User: The target is the stage 0 sporulation protein A homolog from Clostridium sp. BL8, possibly a single domain of it: MNCIIIDDEFPAIEELSYFINNYSSIIIIEKFDDSIKALQFVQNNSVDIIFLDINMPKLDGMTFSRVINTLKSKPLIVFISAYREHALEAFEVSAFDYILKPYPEDRIIATLKKLENSNYINK

The starting design is a 94-residue minibinder: MEKKFPGFMMINDANDEDKEPEDRFYEEVSGDEVIEHYKEMVKEALGENLEEENPLVDVLLILSHDGKIYILNIDDVEADDAEKIVKDFIKKHQ

Co-folded model of the target and the binder:
């Protein structure tokens, strides 16, 4: 099970990377600060999970997820956002989870466990 | 029969950084509809600037069909030249 991280803030990428690497078996295959480059990558590579910030220039995370959902084999999407108001929209695009920044340690670890259990059950 | 597919377009006035970009996500569009949406969104994005010498736009166009995503991302291009680029992009990927 692999993932990518998309967030235009480097400290946010590094914080999430720490939790993924230390509390899961999920492999980070790329990190993006540009959602358009990330979209190109997903088209050309097999990606299981996308950790996705919402507020990004040009192509925001919600629109990104709508585009990704048009693919035949679509990744699981976990939103990581400073804003609570997008939670209903995240449900409408069938997001796997929605995590508010700043997140406590046990919140992200719980999501990582859910992701790993989802793969084990669907295998 | 004309194929329709999901799409996203964002157009920004490259000369007016204070103006909010126009953007739209389309559930189902044809190539002809993309062109019409481009023309409408340029008018909305530029407003009074449509009549300025060398009106420049930034355009992001994403089309999804047959499980593939096609991306056109151009900056600082005259709106008439960008329209030609959009038309050629659609022909290439329809």
């Amino acid at each position: 099970m692999n993932c990518i991280i998309i967030d235009d803030e480097f400290p946010a990428i590094e914080e999430l990377s720490y939790f993924i690497n230390n509390y899961s078996s999920i492999i980070i295959i790329e990190k993006f600060d540009d959602s358009i480059k990330a979209l190109q990558f997903v088209q050309n590579n097999s990606v299981d999970i996308i950790f996705l910030d919402i507020n990004m220039p040009k192509l925001d995370g919600m629109t990104f997820s709508r585009v990704i959902n048009t693919l035949k084999s679509k990744p699981l999407i976990v939103f990581i956002s400073a804003y609570r108001e997008h939670a209903l929209e995240a449900f409408e695009v069938s997001a796997f989870d929605y995590i508010l920044k700043p997140y406590p340690e046990d919140r992200i670890i719980a999501t990582l466990k859910k992701l790993e259990n989802s793969n084990y059950i669907n295998k | 029969m004309e194929k329709k597919f999901p799409g996203f377009m964002m157009i920004n006035d490259a000369n007016d950084e204070d103006k909010e970009p126009e953007d739209r996500f389309y559930e189902e569009v044809s190539g002809d509809e993309v062109i019409e949406h481009y023309k409408e969104m340029v008018k909305e994005a530029l407003g009074e600037n449509l009549e300025e010498e060398n009106p420049l736009v930034d355009v992001l166009l994403i089309l999804s069909h047959d499980g593939k995503i096609y991306i056109l991302n151009i900056d600082d291009v005259e709106a008439d030249d960008a329209e030609k680029i959009v038309k050629d992009f659609i022909k290439k990927h329809q």

How does it sit?

Reply: Every structure and binding outcome here is inferred by computation, not observed. The binder lays four strands against the target's helices and loops. Binder Phe8, Phe25, Leu60, Ile62, Ile69 and Ile71 cover a largely hydrophobic patch that includes target Ile36, Leu39, Leu59, Thr63 and Val67. Binder Pro6 and Ser64 meet target Thr70, while binder Met10, Asn73 and Asp75 gather around target Lys58. This design is our first reference, and each variant mutates the binder of the current reference.

User: Is a variant with isoleucine in place of Leu60, leucine in place of Gly67 and lysine in place of Asp75 likely to be stickier?

Reply: No, likely far less sticky. Ile60 keeps its partners and Leu67 reaches target Lys72, but Lys75 replaces a salt bridge to target Lys58 with a like charge, and binder Asn73 loses its hydrogen bond there. Repulsion is a plausible cause.

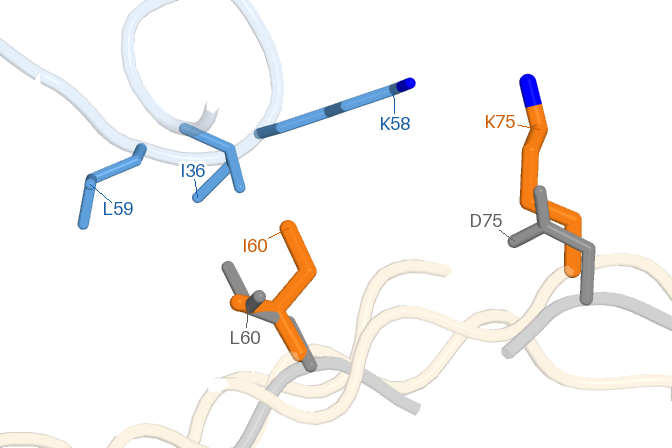
Isoleucine in place of Leu60 and lysine in place of Asp75 near target Ile36, Lys58 and Leu59, with old side chains gray, new ones orange and target residues blue. Dashes in these pictures mark polar contacts in a single prediction; the text goes by what most predictions agree on, which may be fewer bonds.

User: What is the verdict on alanine in place of Leu60, aspartate in place of Ser64 and asparagine in place of Lys68?

Reply: Much looser, by prediction, with no reliable pose to inspect. Alanine may be too short to cover target Ile36 as leucine does, and aspartate puts a charge beside target Thr70.

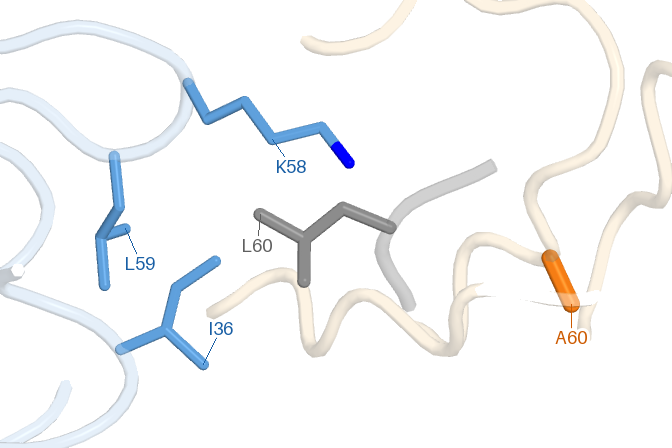
Alanine in place of Leu60, overlaid on the reference pose, with target Ile36, Lys58 and Leu59.

User: Would tyrosine in place of Met10 and glutamate in place of Asp80 be expected to raise or lower binding?

Reply: Raise it, most likely, and this becomes the reference. Tyr10 rests against target Lys58 as methionine does, perhaps giving the lysine's long hydrocarbon stem a broader surface. Position 80, on a helix, has no lasting target contact either way, though its contribution cannot be separated.

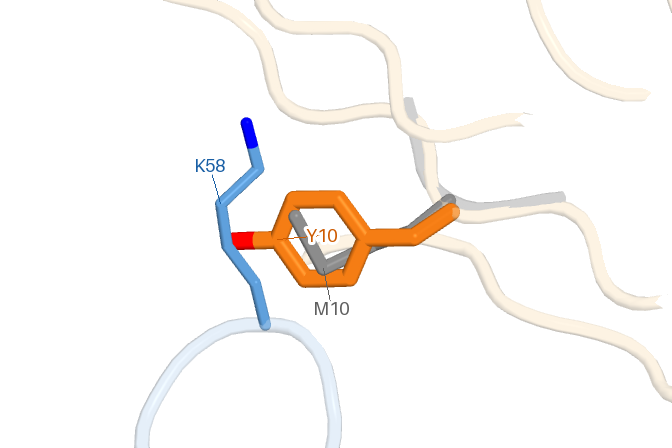
Tyrosine in place of Met10 beside target Lys58.

User: Are leucine in place of Phe8, glutamine in place of Phe25 and asparagine in place of Ile71 likely to make it stickier?

Reply: No, likely far less sticky. Leu8 loses target Leu59, Gln25 leaves target Arg66 and Val67, and Asn71 gives up target Leu39. Smaller or more polar side chains seem to leave the patch poorly covered.

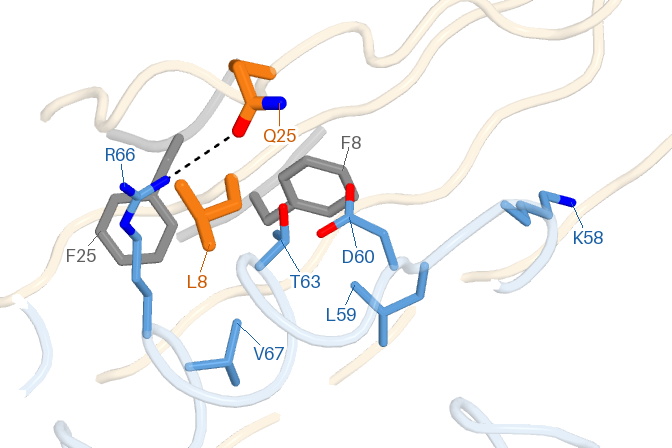
Leucine in place of Phe8 and glutamine in place of Phe25, with target Leu59, Thr63, Arg66 and Val67.

User: Is the prediction tighter or looser with histidine in place of Phe25, tyrosine in place of Ile69 and leucine in place of Asp75?

Reply: Much looser, as modelled. Tyr69 keeps its contacts and adds a hydrogen bond to the backbone of target Leu39. However, His25 loses its hold on the target, and uncharged Leu75 cannot pair with target Lys58.

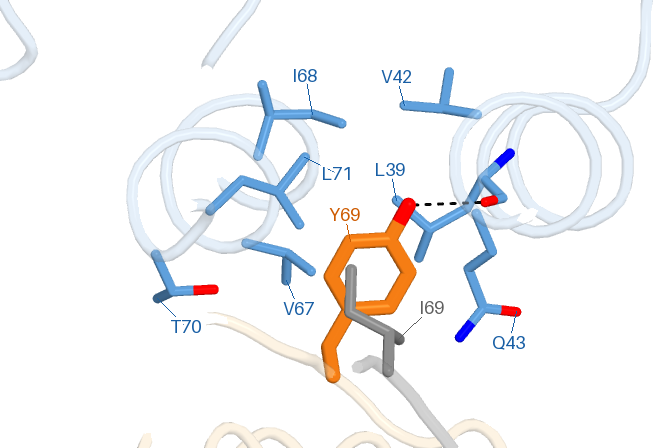
Tyrosine in place of Ile69 among target Leu39, Gln43, Val67 and Leu71.

User: Which way does predicted binding move with tyrosine in place of Phe8 and proline in place of Val59?

Reply: Down, most likely. Tyr8 no longer rests on target Leu59 and Thr63. Binder Val59 only grazes the target, but proline lacks a backbone NH and may distort that strand.

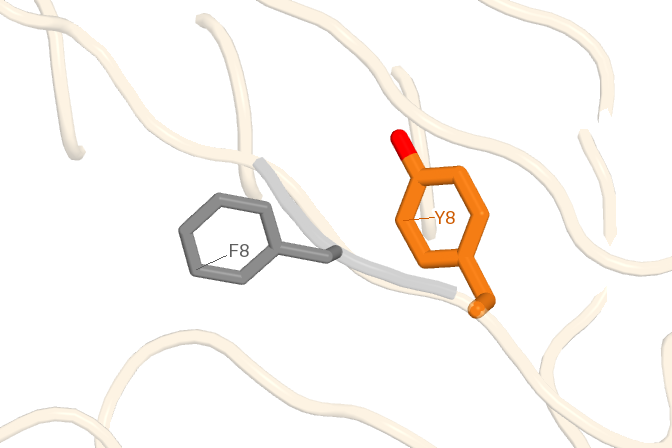
Tyrosine in place of Phe8, with the old binder overlaid on the new pose and no target residue near enough to draw.

User: Is it expected to be stickier with aspartates in place of Phe25 and Asn73?

Reply: No, likely far less sticky. Asp73 gains a salt bridge to target Lys58, but Asp25 makes no lasting contact. The pose shifts, taking binder Phe8 off target Leu59, and binder Tyr10 and Leu60 off the lysine.

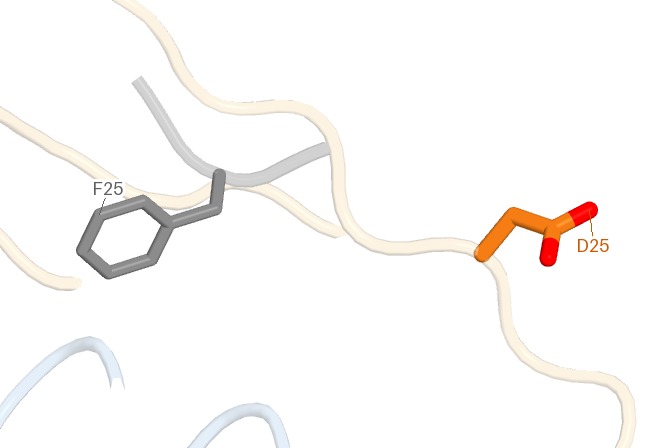
Aspartate in place of Phe25, with the old binder overlaid on the new pose and no target residue near enough to draw.

User: Your verdict on leucine in place of Phe8, histidine in place of Phe25 and threonine in place of Ile71?

Reply: Predicted to be much looser. Leu8 and Thr71 merely brush the target, and His25 disengages. The binder shifts and finds new contacts, such as its Tyr26 on target Thr63, which apparently cannot replace the lost hydrophobic packing.

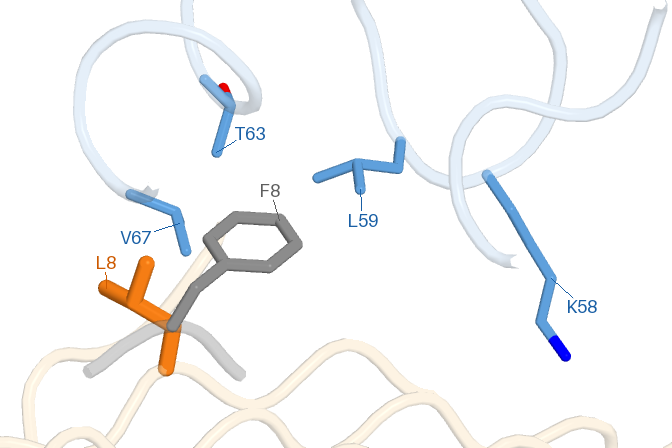
Leucine in place of Phe8 near target Leu59, Thr63 and Val67.

User: Are arginine in place of Tyr10 and tyrosine in place of Phe25 predicted to raise or lower binding?

Reply: Lower it, most likely. Arg10 still lies against target Lys58 and hydrogen-bonds to its backbone, but brings a positive charge close. Tyr25 keeps target Arg66 and loses target Val67. Either mutation could be responsible.

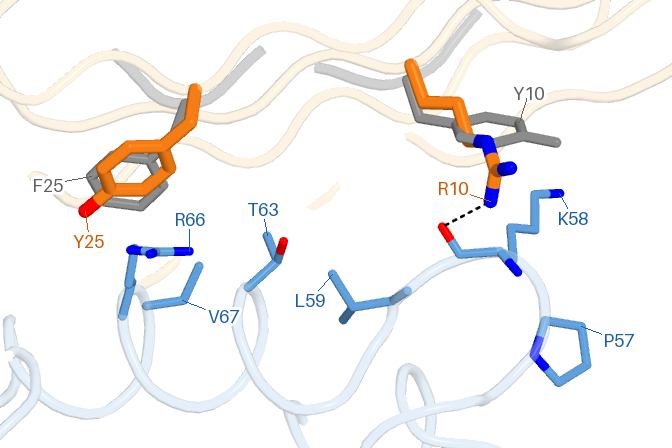
Arginine in place of Tyr10 and tyrosine in place of Phe25, with target Lys58, Arg66 and Val67.

User: Are glutamate in place of Ser64 and arginine in place of Asp75 likely to add stickiness?

Reply: No, they likely remove a great deal, and the pose is uncertain. Arginine would turn attraction to target Lys58 into repulsion, while glutamate may crowd target Thr70, where serine makes a hydrogen bond.

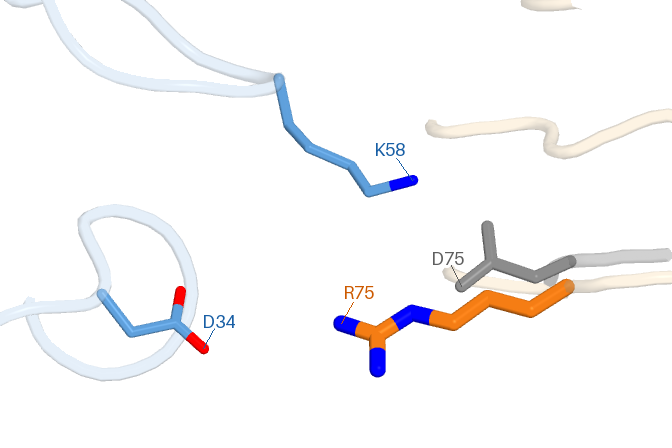
Arginine in place of Asp75, with target Asp34 and Lys58.

User: Is it modelled as tighter or looser with aspartate in place of Phe25 and leucine in place of Asp58?

Reply: Much looser is the prediction, without a dependable pose. Aspartate might seem a partner for target Arg66, but it cannot supply the ring's packing surface. Losing binder Asp58 also removes a negative charge near target Lys58.

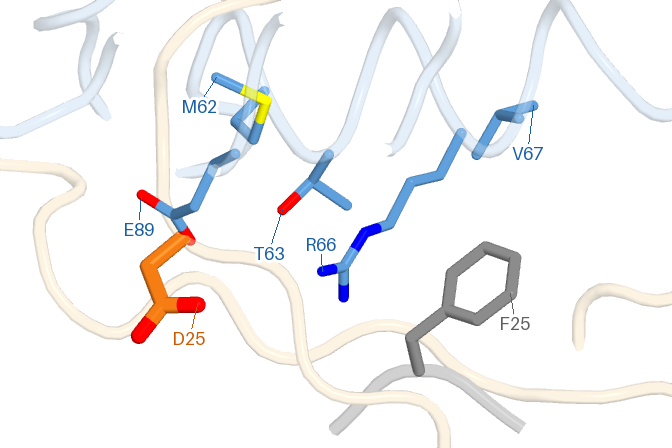
Aspartate in place of Phe25, overlaid on the reference pose, with target Thr63, Arg66 and Val67.

User: Would tyrosine in place of Phe8 and asparagine in place of Phe25 be expected to raise or lower binding?

Reply: Lower it sharply, most likely. This time Tyr8 stays on target Leu59 and Thr63 and hydrogen-bonds to the backbone of target Lys58. Asn25 loses the ring's contacts, making it the likelier cause.

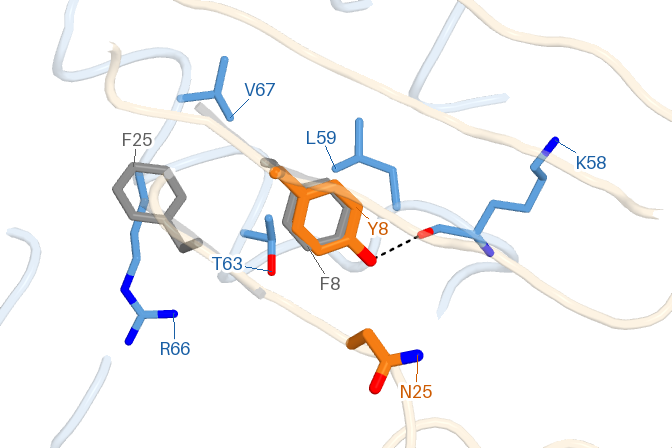
Tyrosine in place of Phe8 and asparagine in place of Phe25, with target Lys58, Leu59, Thr63 and Arg66.

User: Is it likely to be stickier with lysine in place of Phe25 and leucine in place of Ile74?

Reply: No, likely far less sticky. Position 74 gives up only a glancing touch on target Lys58. Lys25 abandons target Arg66 and Val67, and the arginine may repel it.

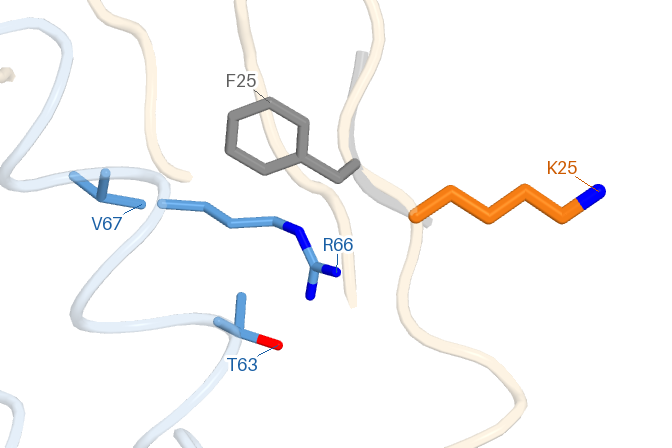
Lysine in place of Phe25 near target Thr63, Arg66 and Val67.

User: What is the verdict on glutamate in place of Tyr10, aspartate in place of Phe25 and leucine in place of Gly67?

Reply: Much looser, by prediction, and no trustworthy pose emerges. The rings that lie against target Lys58 and Arg66 are both gone, and opposite charges seem a poor substitute. The effect of Leu67 is unclear.

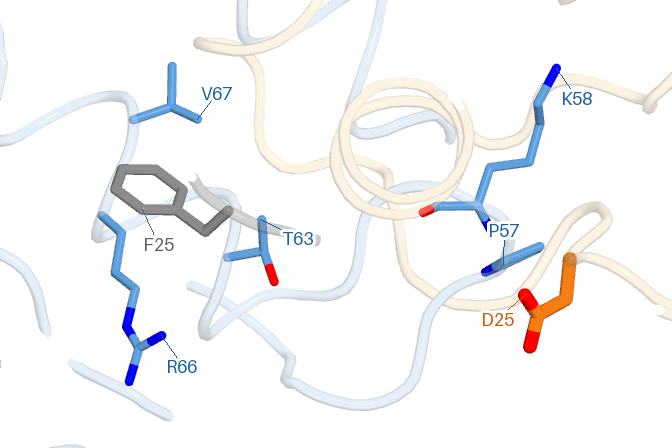
Aspartate in place of Phe25, overlaid on the reference pose, with target Thr63, Arg66 and Val67.

User: Do glycine in place of Pro6 and glutamine in place of Asn73 raise or lower predicted binding?

Reply: Lower it, most likely. Glycine has no side chain to set against target Thr70, and the longer Gln73 misses the hydrogen bond to target Lys58. Binder Leu60 and Ile62 also lose some packing.

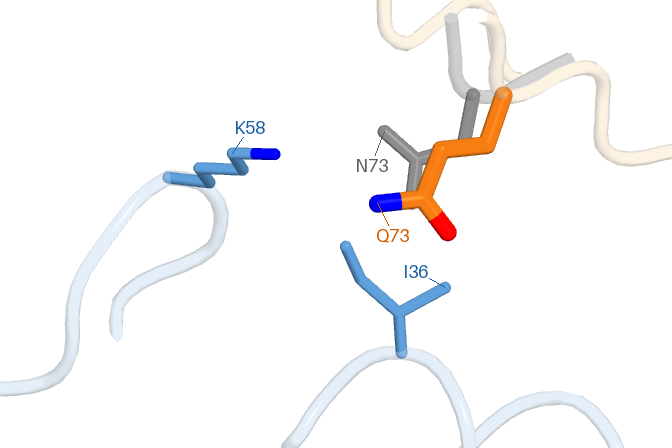
Glutamine in place of Asn73, with target Ile36 and Lys58.

User: Are asparagine in place of Phe8 and glutamate in place of Asp75 expected to make it stickier?

Reply: No, likely far less sticky. Glu75 preserves the salt bridge to target Lys58, although binder Leu60 and Asn73 lose that lysine. Asn8 keeps target Thr63 but not Leu59, suggesting that the large nonpolar ring matters.

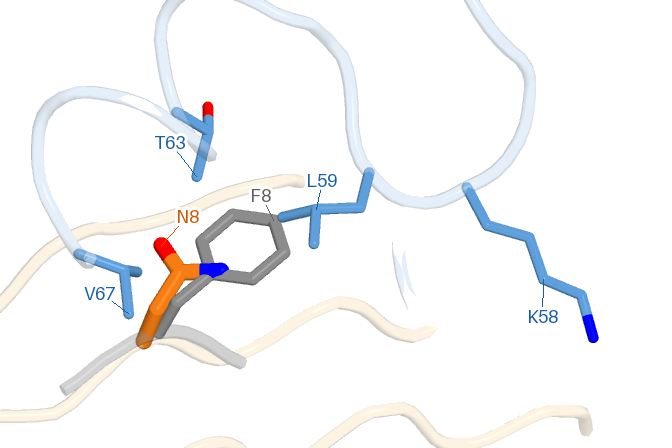
Asparagine in place of Phe8 near target Leu59 and Thr63.

User: Is the prediction tighter or looser with aspartate in place of Pro6, isoleucine in place of Phe25 and phenylalanine in place of Leu60?

Reply: Much looser, as computed. Asp6 hardly reaches target Thr70, and Phe60 trades target Lys58 for Leu59. Ile25 only skims target Thr63 and Arg66, so hydrophobicity alone may not suffice there.

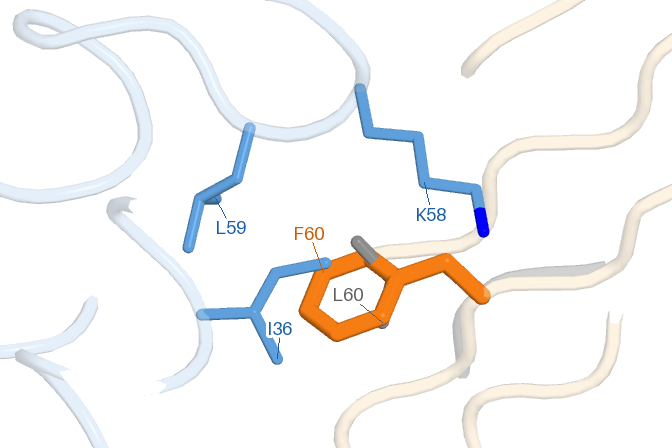
Phenylalanine in place of Leu60, with target Ile36, Lys58 and Leu59.

User: Would valines in place of Pro6 and Ser64, with asparagine in place of Gly67, be expected to raise or lower binding?

Reply: Raise it, most likely, and this becomes the reference. Val6 maintains packing on target Thr70, while Val64 gives up the hydrogen bond there. Asn67, in a loop, lies against target Lys72 and hydrogen-bonds to its backbone. That anchor may explain the gain, though no mutation is isolated. Binder Phe25 and Ile69 leave target Val67, and Ile69 now packs against target Gln43.

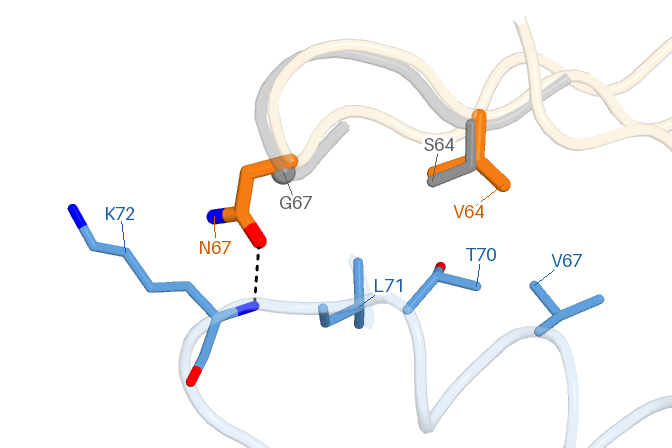
Asparagine in place of Gly67 and valine in place of Ser64, with target Val67, Thr70, Leu71 and Lys72.

User: Is it predicted to be stickier with leucine in place of Phe25 and tyrosine in place of Asn73?

Reply: No, likely far less sticky. Leu25 keeps target Arg66 but loses target Thr63, which the ring covers in this reference. Tyr73 hydrogen-bonds to target Lys58 and reaches target Ile36, but binder Asp75 loses its salt bridge, perhaps through crowding.

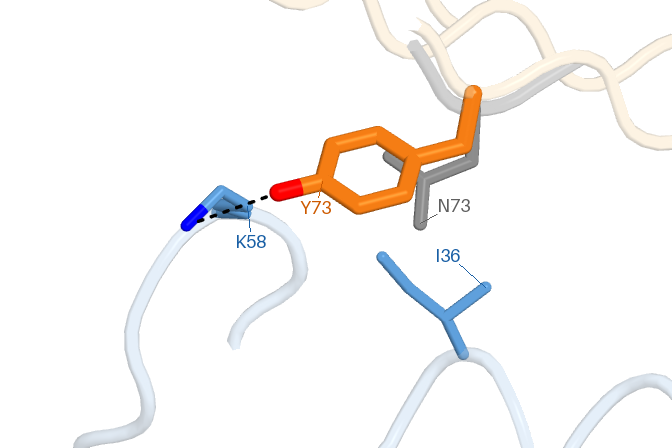
Tyrosine in place of Asn73, with target Ile36 and Lys58.

User: Which design is best overall?

Reply: The one carrying Val6, Tyr10, Val64, Asn67 and Glu80. It has a confidently modelled interface and is predicted to bind far better than the start: MEKKFVGFMYINDANDEDKEPEDRFYEEVSGDEVIEHYKEMVKEALGENLEEENPLVDVLLILVHDNKIYILNIDDVEAEDAEKIVKDFIKKHQ

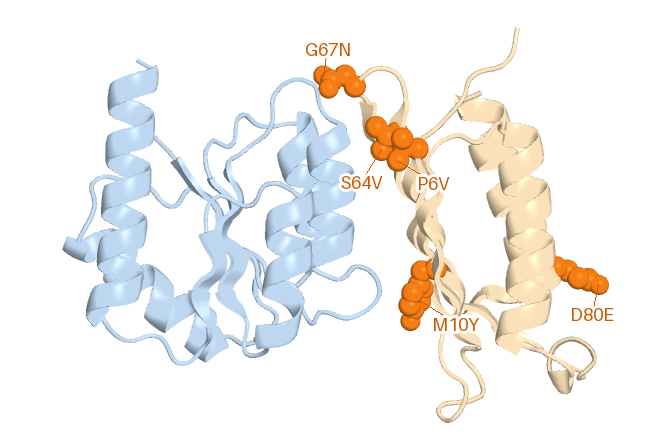
The final complex, with the target pale blue, the binder pale orange and side chains that differ from the start as orange spheres.

User: What does this target want from a binder?

Reply: The predictions favor a hydrophobic sheet with polar anchors at its edges. Binder Phe8 covers target Leu59 and Thr63, and binder Phe25 covers target Thr63 and Arg66. Every variant replacing either ring fares worse, though always alongside other mutations. Aliphatic side chains at binder positions 60, 62, 69 and 71 cover target Ile36, Leu39 and their neighbors, with a backbone hydrogen bond from binder Ile69 to target Gln43.

Around target Lys58, the favored binder arrangement is a ring at 10, asparagine at 73 and an acid at 75. Elsewhere, the best design has compact, nonpolar Val6 on target Thr70, Asn67 bonded to the backbone of target Lys72, and Glu27 in a salt bridge with target Arg66.

The predictions argue against positive charge near target Lys58, acids at binder position 64, and small or polar replacements in the hydrophobic center, even when the variant gains a hydrogen bond or salt bridge elsewhere.